# Mutating a nanobody against a Streptomyces subtilisin inhibitor domain-containing protein

Target sequence: MLRLAAFAVTSALAAAAAGPLPPLSRLGELLETPDRLTIAMSATGNPRLDREYRLECDPVGGDHPWKVESCARLDQLTKERKDPFAPVSDRQACSLQHGGPATARITGTWDGRKVDATFRRTNGCEINRWDELEPLLPPGRS

Starting nanobody, numbered sequentially rather than by an antibody scheme: QVQLVESGGGLVQAGGSLRLSCAASGSISSFYSMGWYRQAPGKQRELVAAIISSGIIIYADSVKGRFTLSRDNAKNTVYLQMNSLKPEDTAVYYCNVRDEEEYWGQGTQVTVSS

Structure prediction before any mutation:
């Protein structure tokens, strides 16, 4: 289920088990891959955003400034059966629109899957992919 | 500096409707998001609905289908139409606006009697 992140205002200290462990079947659920992402952004035009943020969902945690809305947006996309981390297809026709120099890298786990996705705003398809993740990724400069 | 003015709260019977509004004043060139959070006694503040600058609207599962968020950009105002209200919707409702900074309203009480 959800990890200690819900009340890990401080790092979960692996609180190394001061109490009794759950049954093995519940232990498997507790060890399931949590929803944890690291978002590293560069050249956003806002130095406060040009850094690395952590996002945890269900429960909401981390230090991402829009963590509540970001978790809700990702859940919305997941329920719509969209993969927001999928790269732009190389067969897709894309406009030559350029949305500025911002880049982002999102790594971690989401919905039981490993995530390592890079985002940019160098053509219309990449801009749309970026914008689908607002507010996890900030609005870019167009 | 941005100021937020909420209105539209009050007492209503279960099954009834209320419409909240939040007007933002001051110098806002653009925003990431505008929306509503609520906090019931003994509970943490939770997202109700938000509209982000791309026009995407996000709803909490507990209000989907009953609440509708809308925006009037000319007035920098968001509205929350709340239909089919339940006693569980009783809370203080807070307007939230995010640009590079975050702004909160003072809150408006919504009370739904059974």
């Amino acid at each position: 289920m959800l990890r200690l992140a819900a009340f890990a205002v401080t790092s979960a200290l692996a609180a190394a088990a001061a109490g009794p462990l759950p049954p093995l079947s519940r232990l498997g659920e507790l060890l399931e891959t949590p929803d944890r992402l690291t978002i590293a952004m560069s050249a956003t035009g806002n130095p406060r955003l040009d850094r690395e943020y952590r996002l945890e969902c269900d429960p909401v945690g981390g230090d991402h400034p829009w963590k509540v809305e970001s978790c809700a947006r990702l859940d919305q996309l997941t329920k719509e059966r969209k993969d927001p981390f999928a790269p732009v297809s190389d067969r897709q026709a894309c406009s030559l629109q350029h949305g500025g120099p911002a880049t982002a890298r999102i790594t971690g786990t989401w919905d039981g899957r490993k995530v390592d996705a890079t985002f940019r705003r160098t053509n219309g398809c990449e801009i749309n992919r970026w914008d689908e993740l607002e507010p996890l990724l900030p609005p870019g400069r167009s | 500096q941005v100021q937020l003015v909420e209105s539209g709260g009050g007492l209503v019977q279960a099954g009834g409707s209320l419409r909240l509004s939040c007007a933002a004043s001051g110098s806002i060139s653009s925003f990431y998001s505008m929306g509503w959070y609520r906090q019931a006694p003994g509970k943490q503040r939770e997202l109700v609905a938000a509209i982000i600058s791309s026009g995407i609207i996000i709803y909490a599962d507990s209000v989907k289908g009953r609440f509708t968020l809308s925006r009037d950009n000319a007035k920098n105002t968001v509205y929350l139409q709340m239909n089919s209200l339940k006693p569980e919707d009783t809370a203080v409702y807070y307007c939230n606006v995010r640009d590079e900074e975050e702004y909160w309203g003072q809150g408006t009480q919504v009370t739904v009697s059974s």

All structures and outcomes here were computed, and none was measured in an experiment.

## Arg98Tyr

Arg98Tyr, in CDR3, was predicted to impair binding severely. The arginine had hydrogen-bonded to the backbone of the target's Pro65, rested against Trp66 and formed a salt bridge with Glu69. The mutant could not be placed reliably, perhaps because a rigid, neutral ring could not reproduce arginine's reach and hydrogen bonding. The starting design remained the template.

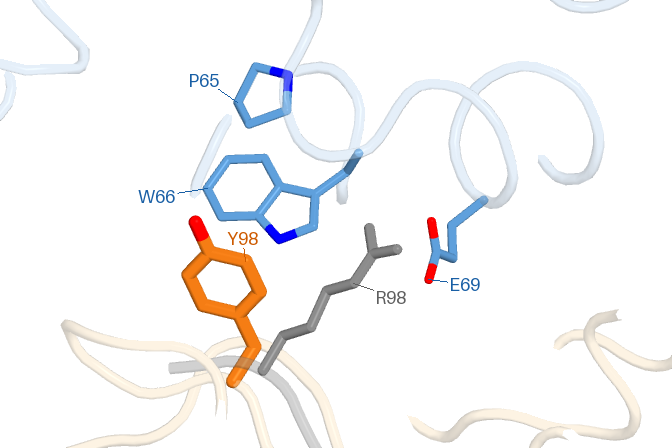
Arg98Tyr near Pro65, Trp66 and Glu69, with the old side chain gray, the new one orange and target residues blue. The close-ups each come from a single predicted structure, whose polar contacts are dashed; the text counts only contacts that most of the models share.

## Ile56Asp

The CDR2 mutation Ile56Asp ranked lower and was dropped. Isoleucine had lain against the target's Arg73, whereas the mutant's binding mode was uncertain. Aspartate might have paired with that arginine, but the target's Asp131 and Glu132 were also nearby and may have repelled it.

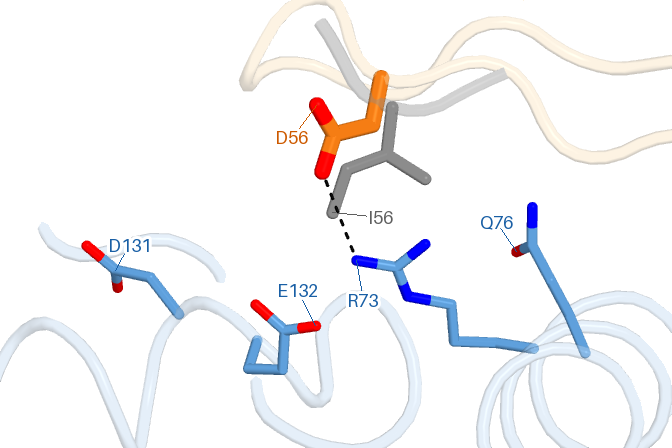
Ile56Asp with target residues Arg73, Gln76, Asp131 and Glu132.

## Ile58Trp

With Ile58Trp, also in CDR2, the nanobody was predicted to bind far more weakly. Ile58 had fitted against Ala72 and Arg73 on a target helix. No dependable complex emerged with tryptophan, which was probably too bulky for that spot, and the template kept isoleucine.

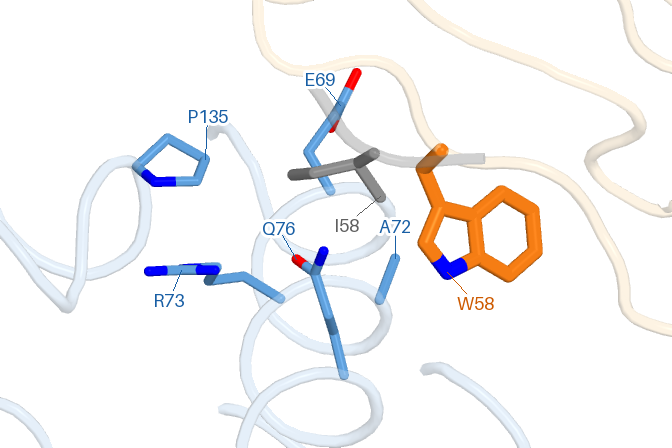
Ile58Trp with the target's Glu69, Ala72, Arg73, Gln76 and Pro135.

## Ile52Lys

Ile52Lys was predicted to be strongly deleterious and was discarded. This CDR2 isoleucine had covered Glu134 and Pro135 in a target loop, and with lysine the docking became uncertain. Despite the neighboring acid, the site seemed to favor a nonpolar surface over a charge that would be costly to bury.

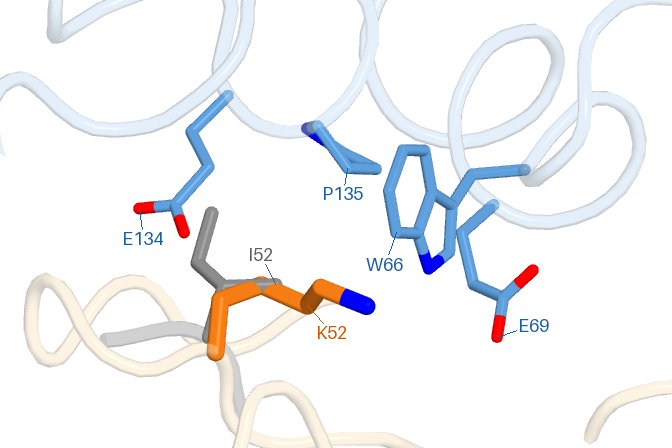
Ile52Lys beside target residues Trp66, Glu69, Glu134 and Pro135.

## Glu100Leu

In CDR3, Glu100Leu was predicted to strengthen binding greatly, and it became the template. Glutamate had made no lasting contact, while leucine nestled among the target's Arg48, Leu49, Pro65 and Trp66. Covering this largely hydrophobic patch likely drove the gain.

Elsewhere, the nanobody's Phe31 reached the target's Pro135, and both Ser33 and the Arg98 backbone hydrogen-bonded to the target's Trp66. The nanobody's Ile52 lost touch with Glu134.

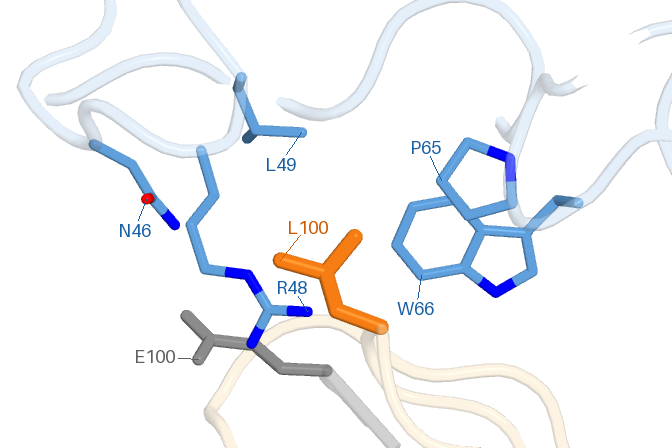
Glu100Leu, with the old binder laid onto the new pose, near the target's Asn46, Arg48, Leu49, Pro65 and Trp66.

## Ile52Phe

Ile52Phe ranked higher and was carried forward. Isoleucine had by then touched only the target's Pro135, whereas the ring spanned Glu69, Glu134 and Pro135, plausibly filling the space better without adding charge. The nanobody's Ser53 gained hydrogen bonds to Glu134, and its Phe31 reached Leu49. Arg98 lost its backbone hydrogen bond to Trp66 and its salt bridge with Glu69, so neither appeared essential.

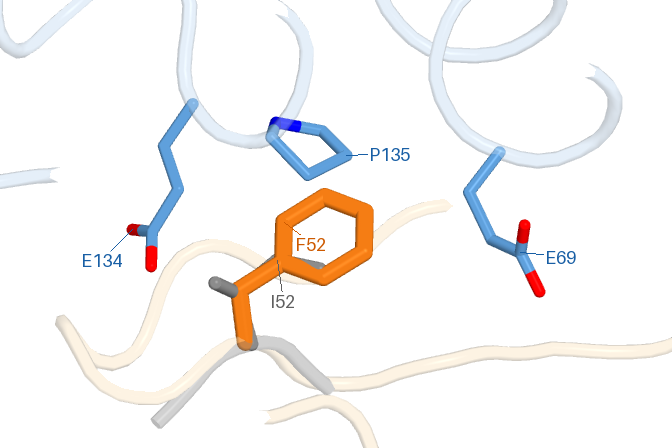
Ile52Phe with the target's Glu69, Glu134 and Pro135.

## Phe31Tyr + Ser54Thr + Ile58Val

Together, Phe31Tyr + Ser54Thr + Ile58Val were predicted to improve binding, and all three entered the template. In CDR1, Tyr31 kept phenylalanine's contacts with the target's Leu49, Trp66, Pro135, Pro138 and Pro139, exchanged Glu134 for Leu137, and added a hydrogen bond to the Pro135 backbone.

In CDR2, Thr54 preserved serine's hydrogen bonds to the target's Glu134 and also leaned against it. Val58 sat against Ala72 and Arg73, where isoleucine had lately touched Glu69 and Arg73. This mutant alone could not show which mutation mattered.

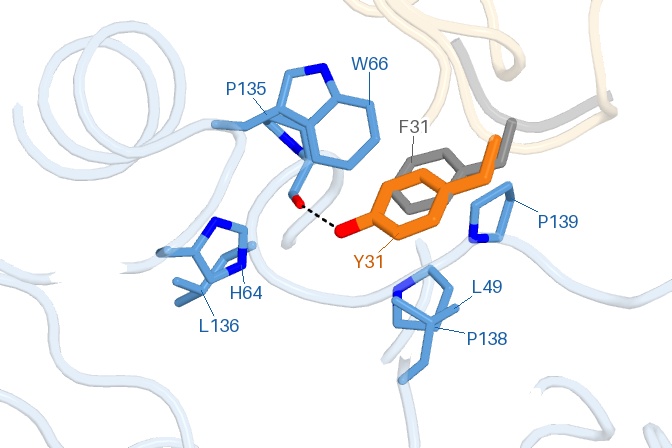
Phe31Tyr among the target's Leu49, His64, Trp66, Pro135, Leu136, Pro138 and Pro139.

## Leu100Tyr

Leu100Tyr was predicted to be neutral, so leucine stayed. Tyrosine gave up the target's Leu49, Pro65 and Trp66, kept Arg48 and hydrogen-bonded to Asn46. The new polar contact may have offset the lost hydrophobic packing.

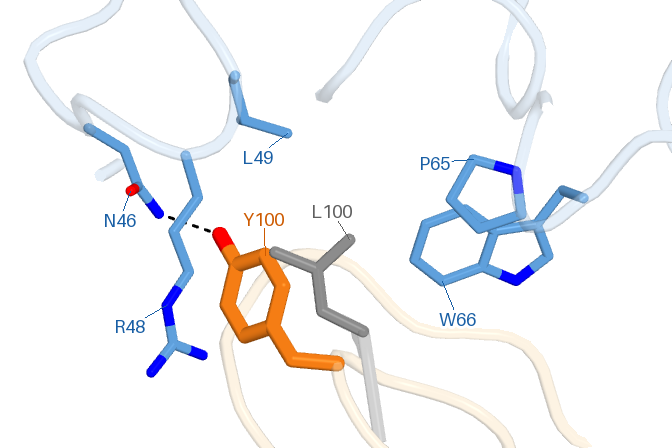
Leu100Tyr near target residues Asn46, Arg48, Leu49, Pro65 and Trp66.

## Tyr32Arg

The CDR1 mutant Tyr32Arg ranked about level with the template and was not adopted. Both side chains only grazed the target's Trp66 and Glu134, which suggested that position 32 contributed little in this pose.

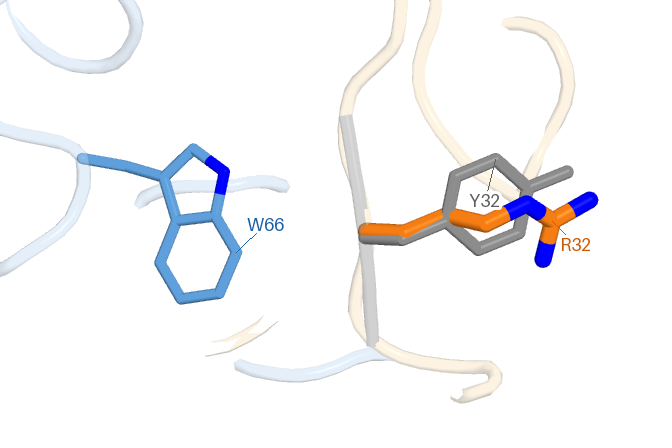
Tyr32Arg beside the target's Trp66.

## Tyr31Ala + Arg98Glu + Leu100Ile

Tyr31Ala + Arg98Glu + Leu100Ile was predicted to weaken binding sharply and was set aside. Ala31 retained none of tyrosine's contacts. Glu98 touched and hydrogen-bonded to the target's Trp66 but lost Pro65, and Ile100 merely brushed Asn46 and Arg48.

The nanobody's Ser33 lost its hydrogen bond to Trp66, while its Tyr32 picked up Asn46, Trp66 and Pro138. Stripping the hydrophobic patch was a plausible cause, though no single mutation could be blamed.

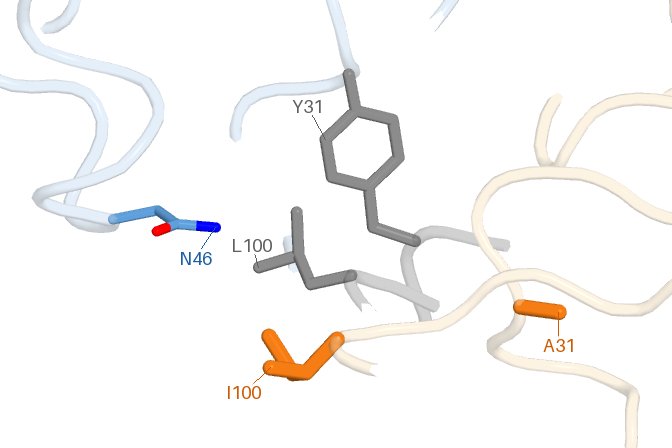
Tyr31Ala and Leu100Ile, with the old binder laid onto the new pose and the target's Asn46 drawn.

## Thr54Ser

Reverting with Thr54Ser left predicted binding essentially unchanged, and threonine was retained. Serine kept the backbone and side-chain hydrogen bonds to the target's Glu134 and lost only the packing against it. The methyl group thus seemed dispensable, pointing to Tyr31, Val58 or both as the source of the earlier gain.

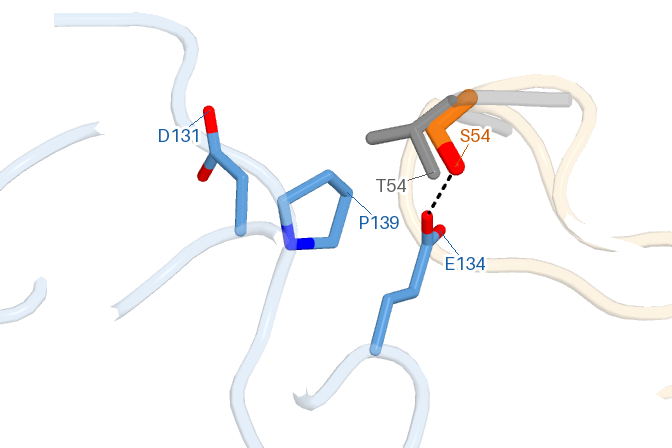
Thr54Ser with the target's Asp131, Glu134 and Pro139.

## Ile56Ala

Ile56Ala ranked neither higher nor lower to any real degree, leaving the template as it was. Isoleucine had lain against the target's Arg73 and Glu132, while alanine only skimmed Arg73. That packing apparently mattered little, so aspartate's earlier penalty more likely reflected its charge than its size.

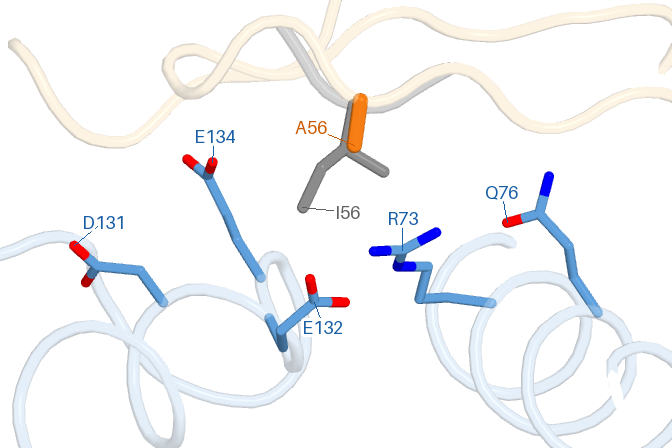
Ile56Ala near target residues Arg73, Gln76, Asp131, Glu132 and Glu134.

## Phe52Met + Ile56Val + Asn96Pro

The mutant Phe52Met + Ile56Val + Asn96Pro ranked far lower and was not kept. Met52 touched the same target residues as phenylalanine, Val56 held Arg73 but lost Glu132, and Pro96 in CDR3 lost asparagine's faint contact with Glu69.

Those small changes hardly explained the drop, but the nanobody's Tyr31 also lost Leu49, Trp66 and its hydrogen bond to Pro135. Proline may have distorted the base of CDR3, although its effect was not isolated. A restored salt bridge from Arg98 to the target's Glu69 and a new backbone hydrogen bond from Asp99 to Trp66 did not compensate.

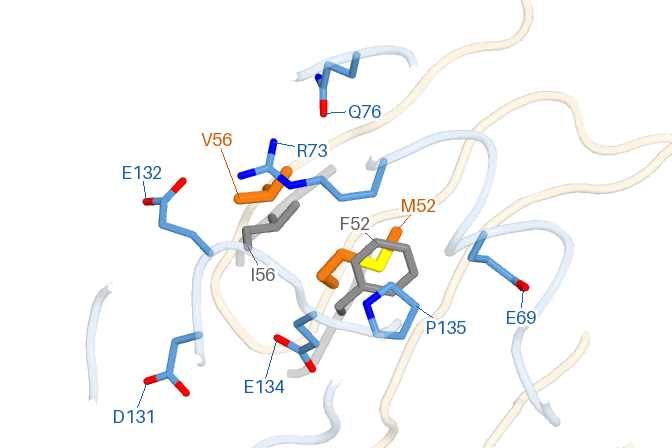
Phe52Met and Ile56Val with the target's Glu69, Arg73, Gln76, Asp131, Glu132, Glu134 and Pro135.

## Phe52Ile

The reversion Phe52Ile was predicted to impair binding, so phenylalanine stayed. Isoleucine kept only the target's Pro135, and the nanobody's Tyr31 lost Leu49 and Pro135, including the hydrogen bond. The ring therefore seemed to help seat CDR1 as well. New contacts from Ile56 to the target's Glu134, and from Val58 and Arg98 to Glu69, fell short of making up the loss.

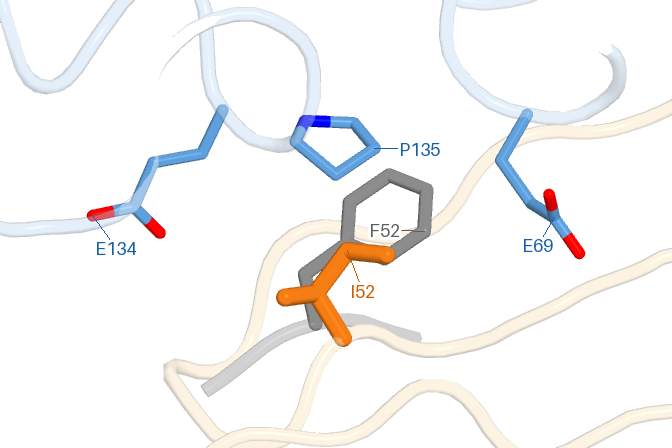
Phe52Ile beside the target's Glu69, Glu134 and Pro135.

## Tyr31Met + Ile56His + Asn96Arg

With Tyr31Met + Ile56His + Asn96Arg, the nanobody was predicted to bind more weakly, and the template stood. His56 added hydrogen bonds to the target's Arg73 and Glu132, and Arg96 turned a marginal contact with Glu69 into a salt bridge. However, Met31 made no persistent contact, Ser33 lost its hydrogen bond to the target's Trp66, and Leu100 slipped off Pro65. The polar gains seemingly could not replace the lost packing, though the mutations' separate effects were unresolved.

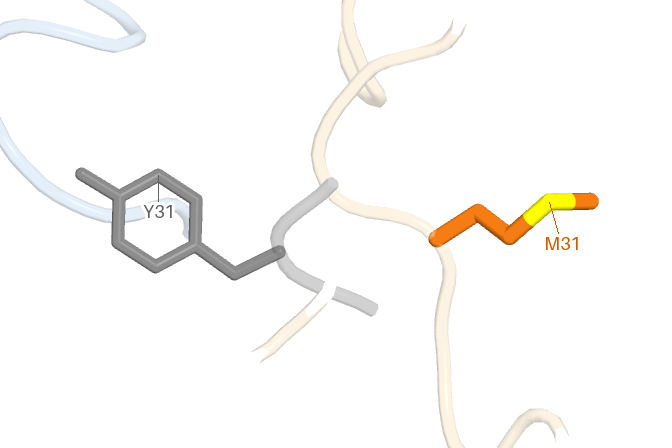
Tyr31Met, with the old binder laid onto the new pose and no target residue close enough to draw.

## What the predictions favor

The best design carried Phe31Tyr + Ile52Phe + Ser54Thr + Ile58Val + Glu100Leu and ranked far above the start, with a confidently modelled interface.

Its sequence: QVQLVESGGGLVQAGGSLRLSCAASGSISSYYSMGWYRQAPGKQRELVAAIFSTGIIVYADSVKGRFTLSRDNAKNTVYLQMNSLKPEDTAVYYCNVRDLEEYWGQGTQVTVSS

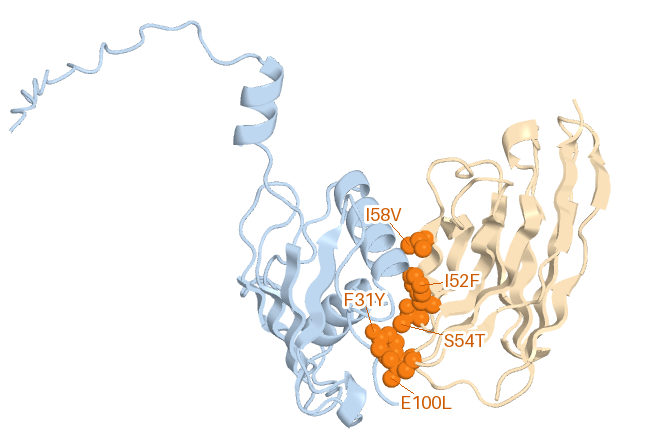
The final complex, with the target pale blue, the binder pale orange and side chains that differ from the start as orange spheres.

Above all, the predictions favored covering the target's hydrophobic surface around Leu49, Pro65, Trp66 and the proline-rich loop from Pro135 to Pro139. On the nanobody, that meant leucine or tyrosine at 100, phenylalanine at 52 and probably an aromatic ring at 31, though that position was never mutated alone.

They also favored keeping Arg98 against the target's Pro65 and Trp66, a small hydroxyl side chain at 54 for Glu134, and a compact aliphatic one at 58. Ser33 and Ser53 supplied further hydrogen bonds, while the framework's Tyr37 and Leu47 lay against the target's Val68, though none of these was varied. Position 32 tolerated arginine, and 56 tolerated alanine.

The predictions argued against Lys52, Asp56, Trp58, Tyr98 and Glu100 in the nanobody, and against gaining salt bridges to the target's Glu69 at the expense of the packing around Tyr31.